# Fitting a minibinder to a helical patch of ferritin

A protein surface that mixes exposed leucines with charged side chains poses an awkward chemical problem. A binder has to cover the nonpolar atoms closely while leaving each charge either a partner or access to water. The target here, the iron-storage protein ferritin from Spirochaetota, presented such a surface to a 70-residue minibinder. All the structures and changes in binding below were predicted by computation, and none was measured.

Target sequence: MLSQKMIDRINLQINREMYSAYLYLAMSAKMKELGYTGVGKWLTAQYHEEMFHAIKFAEYLHDQNAEVSYTKIDRPEFKEKEIKPLFQHVLAHEESVTASIREIMELAIAEKDYATQILAQWYIDEQVEEEKNAIEIIQKIDLLGNSPQGLYLLDAELGRRESSVPLDFNKI

Starting binder: SNNLMEGMTLEQGRQLEDIFFNLHMEFAGDYADGLADGDADPDDIADDRDVAEFVKALLDDAREFIAANQ

Folding the sequences together gives this model.
Amino acid sequence: MLSQKMIDRINLQINREMYSAYLYLAMSAKMKELGYTGVGKWLTAQYHEEMFHAIKFAEYLHDQNAEVSYTKIDRPEFKEKEIKPLFQHVLAHEESVTASIREIMELAIAEKDYATQILAQWYIDEQVEEEKNAIEIIQKIDLLGNSPQGLYLLDAELGRRESSVPLDFNKI
Amino acid sequence: SNNLMEGMTLEQGRQLEDIFFNLHMEFAGDYADGLADGDADPDDIADDRDVAEFVKALLDDAREFIAANQ
């Protein structure tokens, strides 16, 4: 049985994951507007994965007979119009999400909440991959991003991405 | 400058060669898959071929750069 403190903290995290999805969808729209269609596709795939992250938390609360409470999602704010600063923002955002997941793990440890520790470990592993992916993209931008040929290839590569999570969230 | 290799160190050239090799394999594979798929859009097949050929030329450039700078 979850503590009320953990229920409240997980509901806060659901909001944060949905903010991440909203941010990446807004970034996707901007990149497509600017002609980076592949980058836009990459960001739309990330949007789907962040929605999956949010729904996975919600389903965990259901499994624990706890209330899911959706709250206001802030408007995403970003000013980047170039791919490098945009992916630097993605990395910084993912680092803040990693810190947020760590807070859930610390609470789960303090409460001896073993079920939530197992759940939080899944998200910790996800955040390692999220940060690694952003770092690798930034490194490729550093090598390729100073030429139209390099930008064309980078955009083409990023556009090959497909979501690795179920798009039918009823199958979570 | 339009030359991707200009100003690169040898290590950066090796990184680019690895990137271009993997991209070539990926888009050439997509092209082959499209040819085998009876429902694939011919324009997508042609686009995959064009990207694969484009990156192959860059892969050859990276390999020439590495050979010249070893």

On the target, Leu143, Leu144, Tyr152, Leu153 and Ala156 supplied nonpolar surface, while Lys140, Glu157 and Arg160 supplied charge. The binder faced them with an N-terminal loop and two helices. Throughout, residues numbered 140 and above are the target's, and those up to 70 are the binder's. Each design was made from, and compared with, the best one so far, called the baseline.

## The N-terminal loop and the nonpolar face

The first design changed binder leucine 4 to asparagine, at a loop position that had rested against target Leu144. Predicted binding was far weaker, and no reliable complex emerged. Exchanging a nonpolar side chain for an amide may have removed a contact that this particular baseline could not spare.

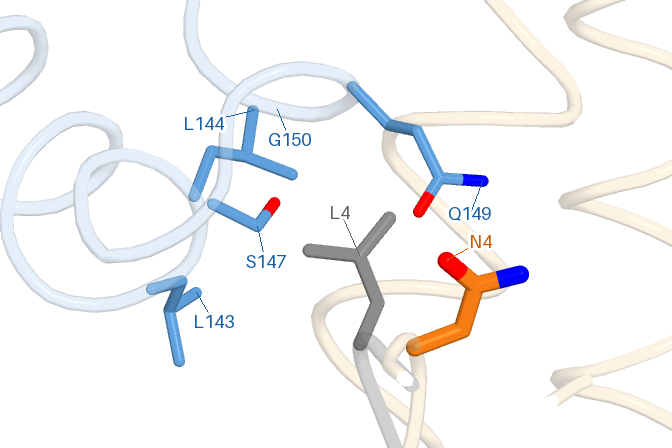
Leucine 4 to asparagine is overlaid on the baseline pose near target Leu144 and Ser147, with the old side chain gray, the new one orange and target residues blue. Here and below, any dashes link polar atoms that lie close in one sampled model; the text follows the consensus of the predictions, so the two can differ.

Another design combined phenylalanine 20 to methionine, phenylalanine 27 to valine and phenylalanine 54 to tryptophan. On helix 1, Phe20 had touched target Leu144 and Leu153, and Phe27 had touched Ala156 and Arg160. On helix 2, Phe54 had met Gln149 and Tyr152. The calculation strongly disfavored the combination. It left the binder's placement uncertain, and no single replacement could be blamed.

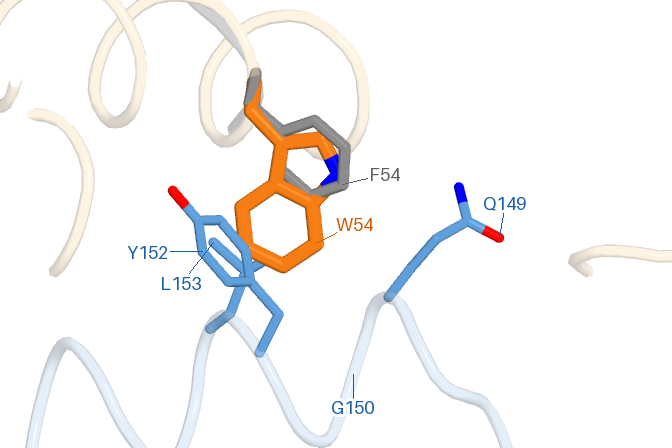
Phenylalanine 54 to tryptophan is overlaid on the baseline pose beside target Gln149, Tyr152 and Leu153.

Phenylalanine 54 to threonine altered only the ring that lay against target Gln149 and Tyr152. This design outperformed the start in silico and became the baseline. Thr54 kept the contact with Tyr152, which suggested that a large aromatic group was unnecessary here and may have hindered the seating of helix 2.

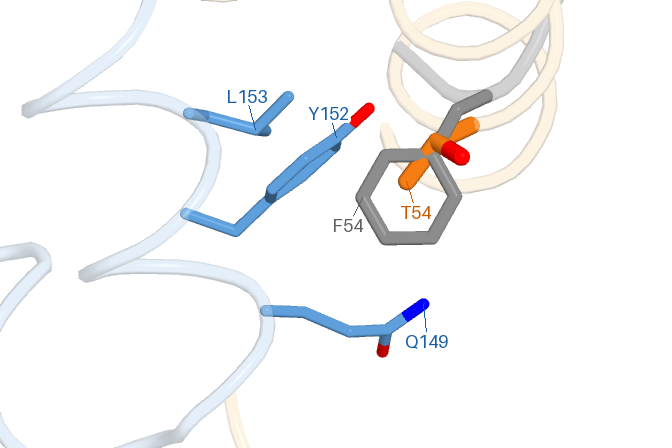
Phenylalanine 54 to threonine is shown with target Gln149, Tyr152 and Leu153.

One residue along, valine 55 to isoleucine added a carbon to a side chain touching target Leu153. The design underperformed by a wide margin in silico. It had no dependable bound arrangement, perhaps because the space beside Leu153 could not take the extra bulk.

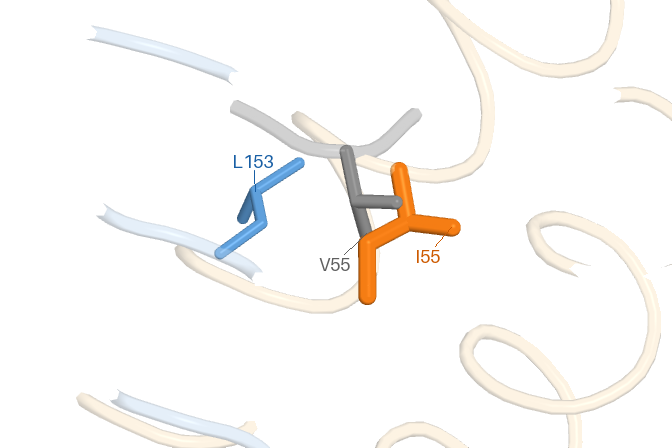
Valine 55 to isoleucine is shown beside target Leu153.

On helix 1, isoleucine 19 to leucine came with phenylalanine 20 to tryptophan and phenylalanine 27 to leucine. Ile19 had only grazed target Lys140, Leu143 and Leu144. Phe20 had covered Leu144 and Leu153, while Phe27 had reached Ala156, Glu157 and Arg160. Predicted binding was much weaker, with no trustworthy structure to inspect. All the new residues were hydrophobic, so shape probably mattered at one or more of these positions.

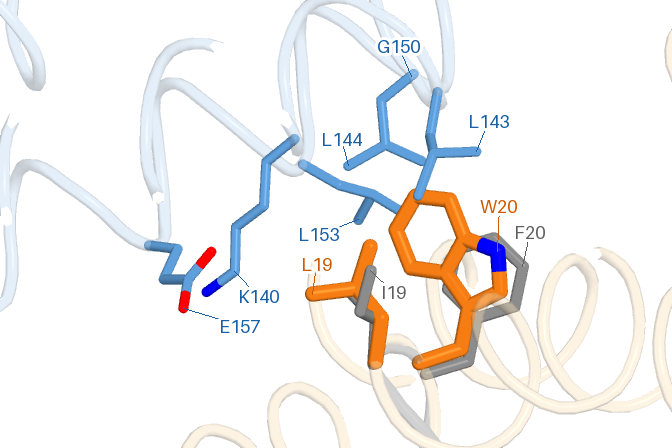
Isoleucine 19 to leucine and phenylalanine 20 to tryptophan are overlaid on the baseline pose near target Lys140, Leu143, Leu144 and Leu153.

## The charged end of the site

Binder Glu26 lay against target Arg160 and formed a salt bridge with it, but also sat near the like charge of Glu157. One design made the replacements glutamate 26 to methionine, phenylalanine 27 to aspartate and aspartate 47 to lysine. Phe27 had contacted Ala156, Glu157 and Arg160, and Asp47 on helix 2 had brushed Tyr152. This set was heavily disfavored by the calculation, which could not place the binder reliably. A carboxylate at position 27 might have repelled Glu157, although its effect was not isolated.

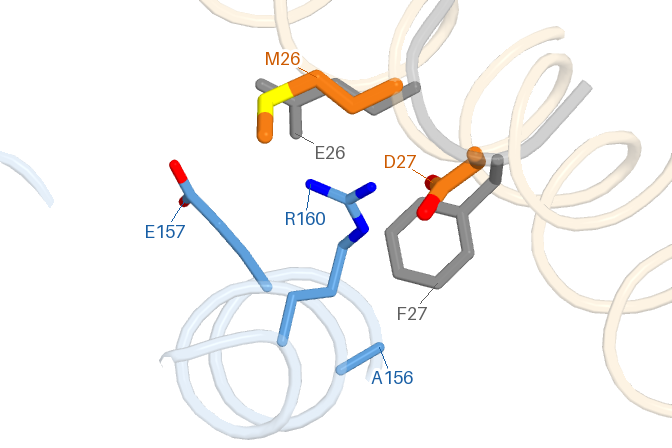
Phenylalanine 27 to aspartate and glutamate 26 to methionine are overlaid on the baseline pose by target Ala156, Glu157 and Arg160.

Glutamate 26 to tyrosine, made alone, put a neutral ring in place of the charge near target Arg160 and Glu157. It greatly underperformed the baseline in silico. Without a credible complex, the cost of losing the charge could not be separated from that of accommodating a bulky ring.

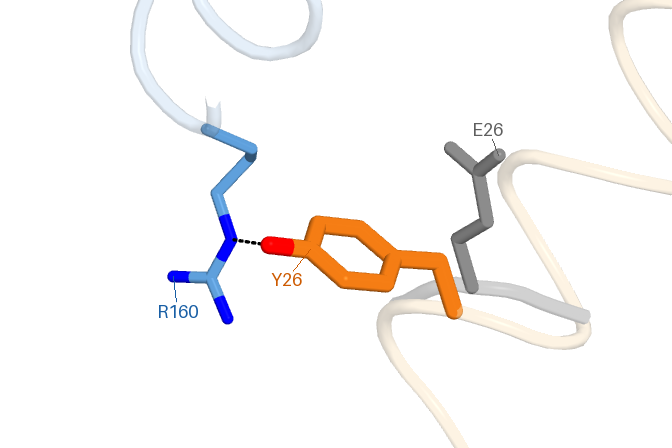
Glutamate 26 to tyrosine is shown with target Arg160.

## Helix 2 and the margins of the site

Valine 55 to methionine exchanged the branched residue on target Leu153 for a longer, flexible one. Predicted binding became far weaker, and the binding geometry was unresolved. Taken with isoleucine, this result pointed to size as the likely difficulty.

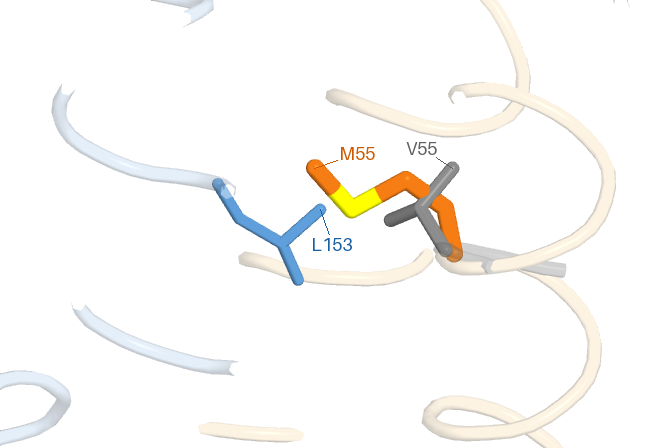
Valine 55 to methionine is shown beside target Leu153.

Glutamine 12 to phenylalanine was combined with glutamate 26 to histidine and phenylalanine 27 to isoleucine. Gln12, early in helix 1, had touched target Leu143, while the other two had lain against Arg160 and near Glu157. The calculation disfavored this design sharply. It offered no reliable contacts to explain the loss or to apportion it among the replacements.

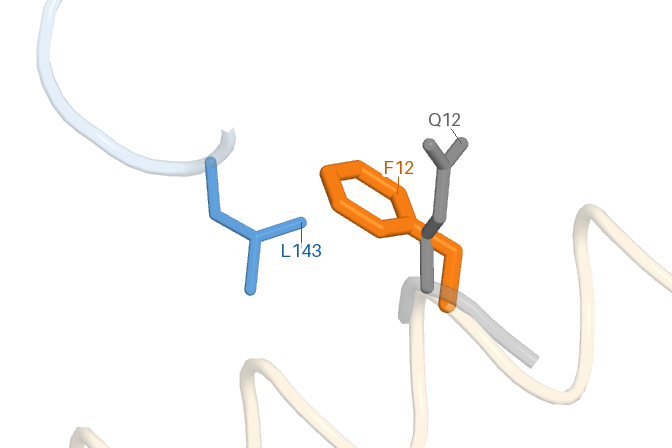
Glutamine 12 to phenylalanine is overlaid on the baseline pose next to target Leu143.

Asparagine 2 to glycine removed a loop side chain that had no lasting contact with the target. Predicted binding was essentially unchanged, and the baseline was retained. Gly2 found no steady partner either, and binder Leu4 lost its contact with Leu144 at no evident cost.

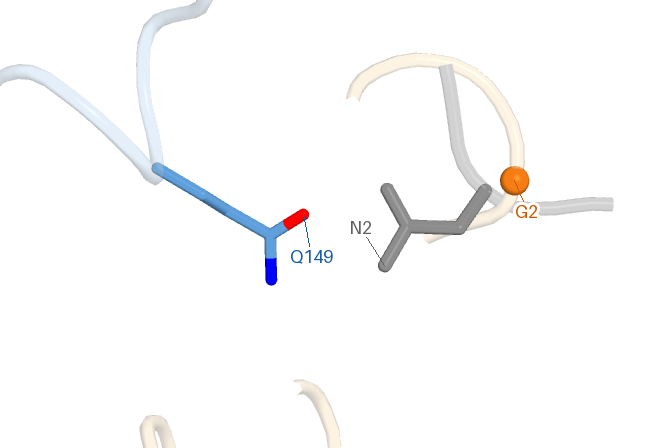
Asparagine 2 to glycine is shown with target Gln149.

## Around target Tyr152 and Leu153

Valine 55 to alanine shortened the side chain facing target Leu153. The calculation favored this design, and it became the baseline, carrying Thr54 with it. Ala55 still touched Leu153. Binder Leu23 regained contact with Leu153, Thr54 reached Gln149, and Asp48 formed a salt bridge with Arg160, while Glu26 lost both its packing and its salt bridge there. A small residue plausibly let helix 2 settle closer, consistent with the results for isoleucine and methionine.

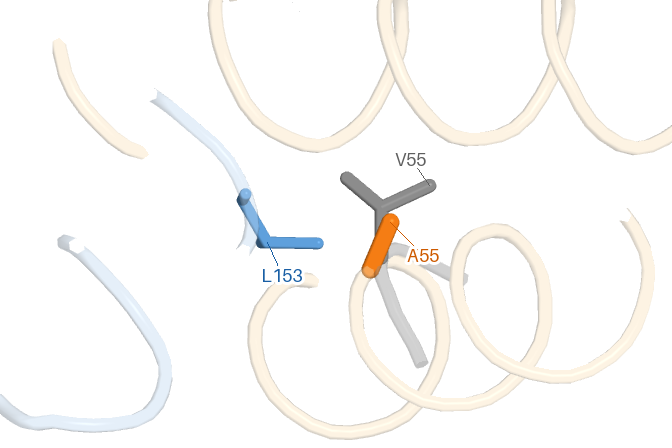
Valine 55 to alanine is shown beside target Leu153.

A helical turn away, valine 51 to methionine lengthened a residue lying on target Tyr152 and Ala156. This design underperformed in silico. Met51 kept those partners and added Leu153, while binder Ile19 gained Lys140 and Phe27 gained Leu153. However, Phe20 and Ala55 came away from Leu153, and Thr54 from Tyr152. The longer chain seemed to gain its contact at its neighbors' expense.

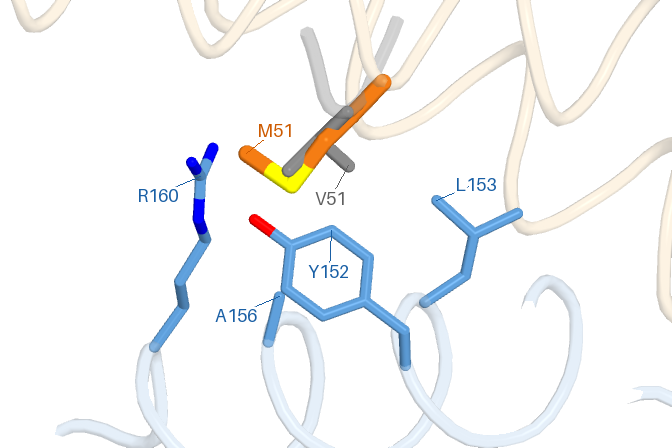
Valine 51 to methionine is shown among target Tyr152, Leu153, Ala156 and Arg160.

Leucine 23 to isoleucine moved the branch point of a helix 1 side chain that touched target Leu153 and Glu157. Predicted binding was stronger, and the replacement was carried forward. Ile23 had the same partners, while binder Ile19 now lay against Lys140 and Glu26 again leaned on Arg160. Since side-chain volume stayed the same, the benefit probably came from a better fit along the helix.

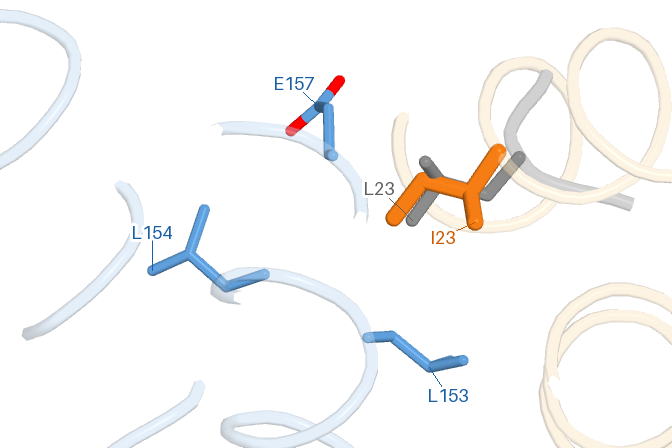
Leucine 23 to isoleucine is shown with target Leu153, Leu154 and Glu157.

Valine 51 to serine put a small polar group where valine had met target Tyr152 and Ala156. The design was strongly disfavored by the calculation. Ser51 hardly reached the target, binder Asp48 lost its salt bridge with Arg160, and Leu58 left Leu153. Together with the methionine result, this suggested a need for a compact nonpolar side chain.

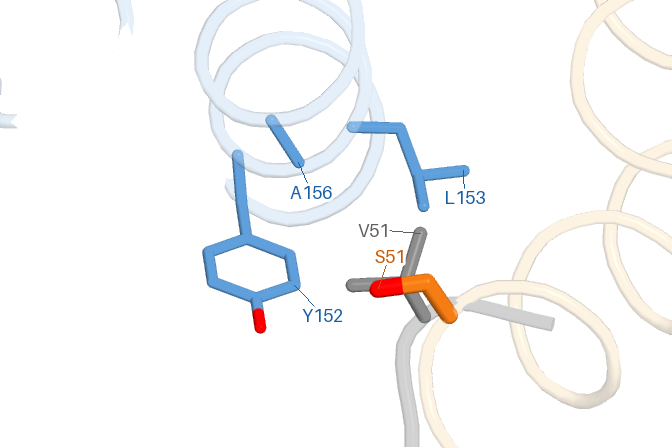
Valine 51 to serine is shown with target Tyr152, Leu153 and Ala156.

## The rim and the face of helix 1

Methionine 8 to lysine, aspartate 30 to leucine and aspartate 47 to phenylalanine were made together. Met8 in the loop had skimmed target Leu143, Asp30 had formed a salt bridge with Arg160, and Asp47 had made only glancing contact with Tyr152. The combination outperformed the baseline in silico and replaced it.

Lys8 lay against Leu143 and hydrogen-bonded to its backbone, Leu30 rested on Arg160, and Phe47 covered Tyr152 and Ala156. The salt bridges from positions 30 and 48 disappeared, as did the contact of Phe27 with Glu157. The new packing and hydrogen bond may have outweighed those losses, since exposed ion pairs often contribute little, but the credit belonged to the set as a whole.

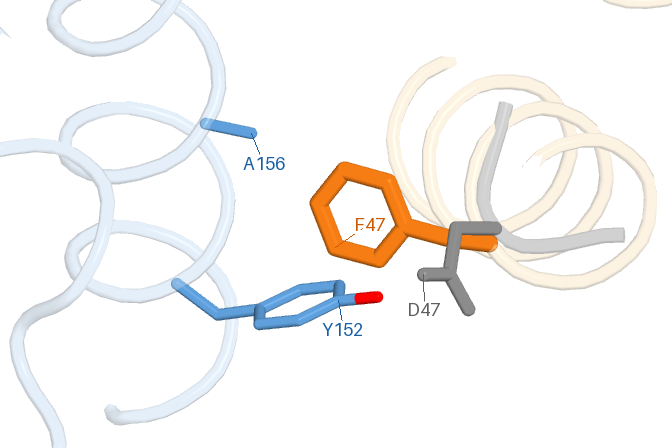
Aspartate 47 to phenylalanine is shown with target Tyr152 and Ala156.

Leucine 4 to asparagine was then made in this baseline, where the leucine touched target Leu144 and Ser147. Predicted binding stayed about level, so leucine was kept. Asn4 hydrogen-bonded to Ser147, and binder Leu58 lost contact with Leu153. The same replacement had been very costly in the starting design, so better packing elsewhere may have reduced the dependence on this residue.

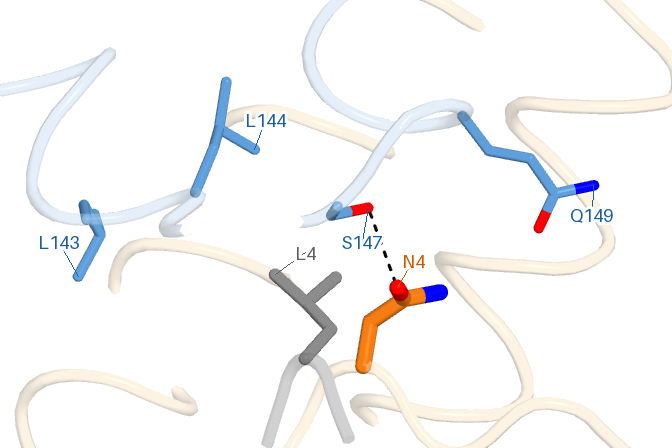
Leucine 4 to asparagine is shown near target Leu143, Leu144, Ser147 and Gln149.

Phenylalanine 20 to tyrosine was combined with isoleucine 23 to phenylalanine and leucine 30 to phenylalanine. Phe20 had contacted target Leu144 and Leu153, Ile23 had met Leu153 and Glu157, and Leu30 had lain on Arg160. The design underperformed the baseline in silico. The new rings kept those partners, Phe23 added Leu154, and Phe27 regained Glu157. However, binder Ile19 left Lys140, and Glu26 lost its packing and salt bridge with Arg160 and sat near the negative Glu157. The combined bulk may have shifted helix 1.

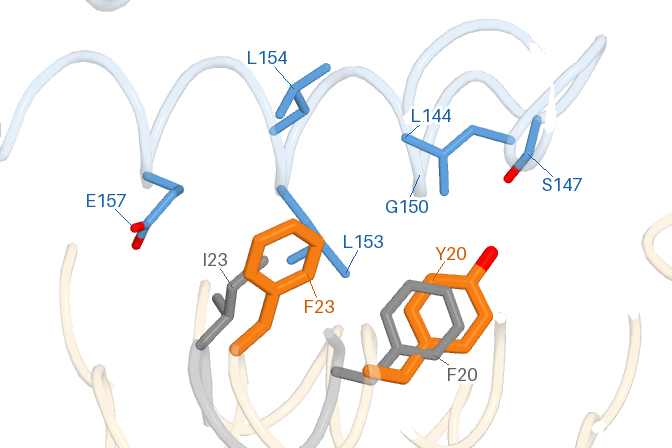
Isoleucine 23 to phenylalanine and phenylalanine 20 to tyrosine are shown with target Leu144, Leu153, Leu154 and Glu157.

## The interface as a whole

The best design differed from the start by Lys8, Ile23, Leu30, Phe47, Thr54 and Ala55. Its predicted binding was far stronger, and its interface was modelled with confidence.

Final binder: SNNLMEGKTLEQGRQLEDIFFNIHMEFAGLYADGLADGDADPDDIAFDRDVAETAKALLDDAREFIAANQ

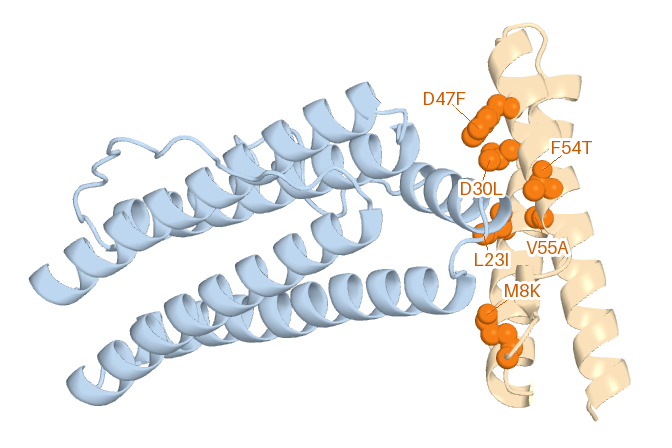
The final complex is shown with the target pale blue, the binder pale orange and the side chains that differ from the start as orange spheres.

The predictions favored closely fitted nonpolar cover for target Leu153 and its neighbors, provided by binder Phe20, Ile23 and Phe27 on helix 1 and Val51, Ala55 and Leu58 on helix 2. Single replacements gave the clearest preferences: isoleucine over leucine at 23, a compact hydrophobic residue at 51, threonine over phenylalanine at 54, and a very small side chain at 55. At the rim, Lys8, Leu30 and Phe47 were favored as a group, with Glu26 remaining as the charged partner of target Arg160.

The predictions disfavored larger residues at 55, methionine or serine at 51, and tyrosine at 26. Every design that replaced Phe20 or Phe27 also underperformed in silico, although always with other replacements present. Overall, they favored modest side chains where helix 2 approached Leu153, and room for both helices to lie against the target.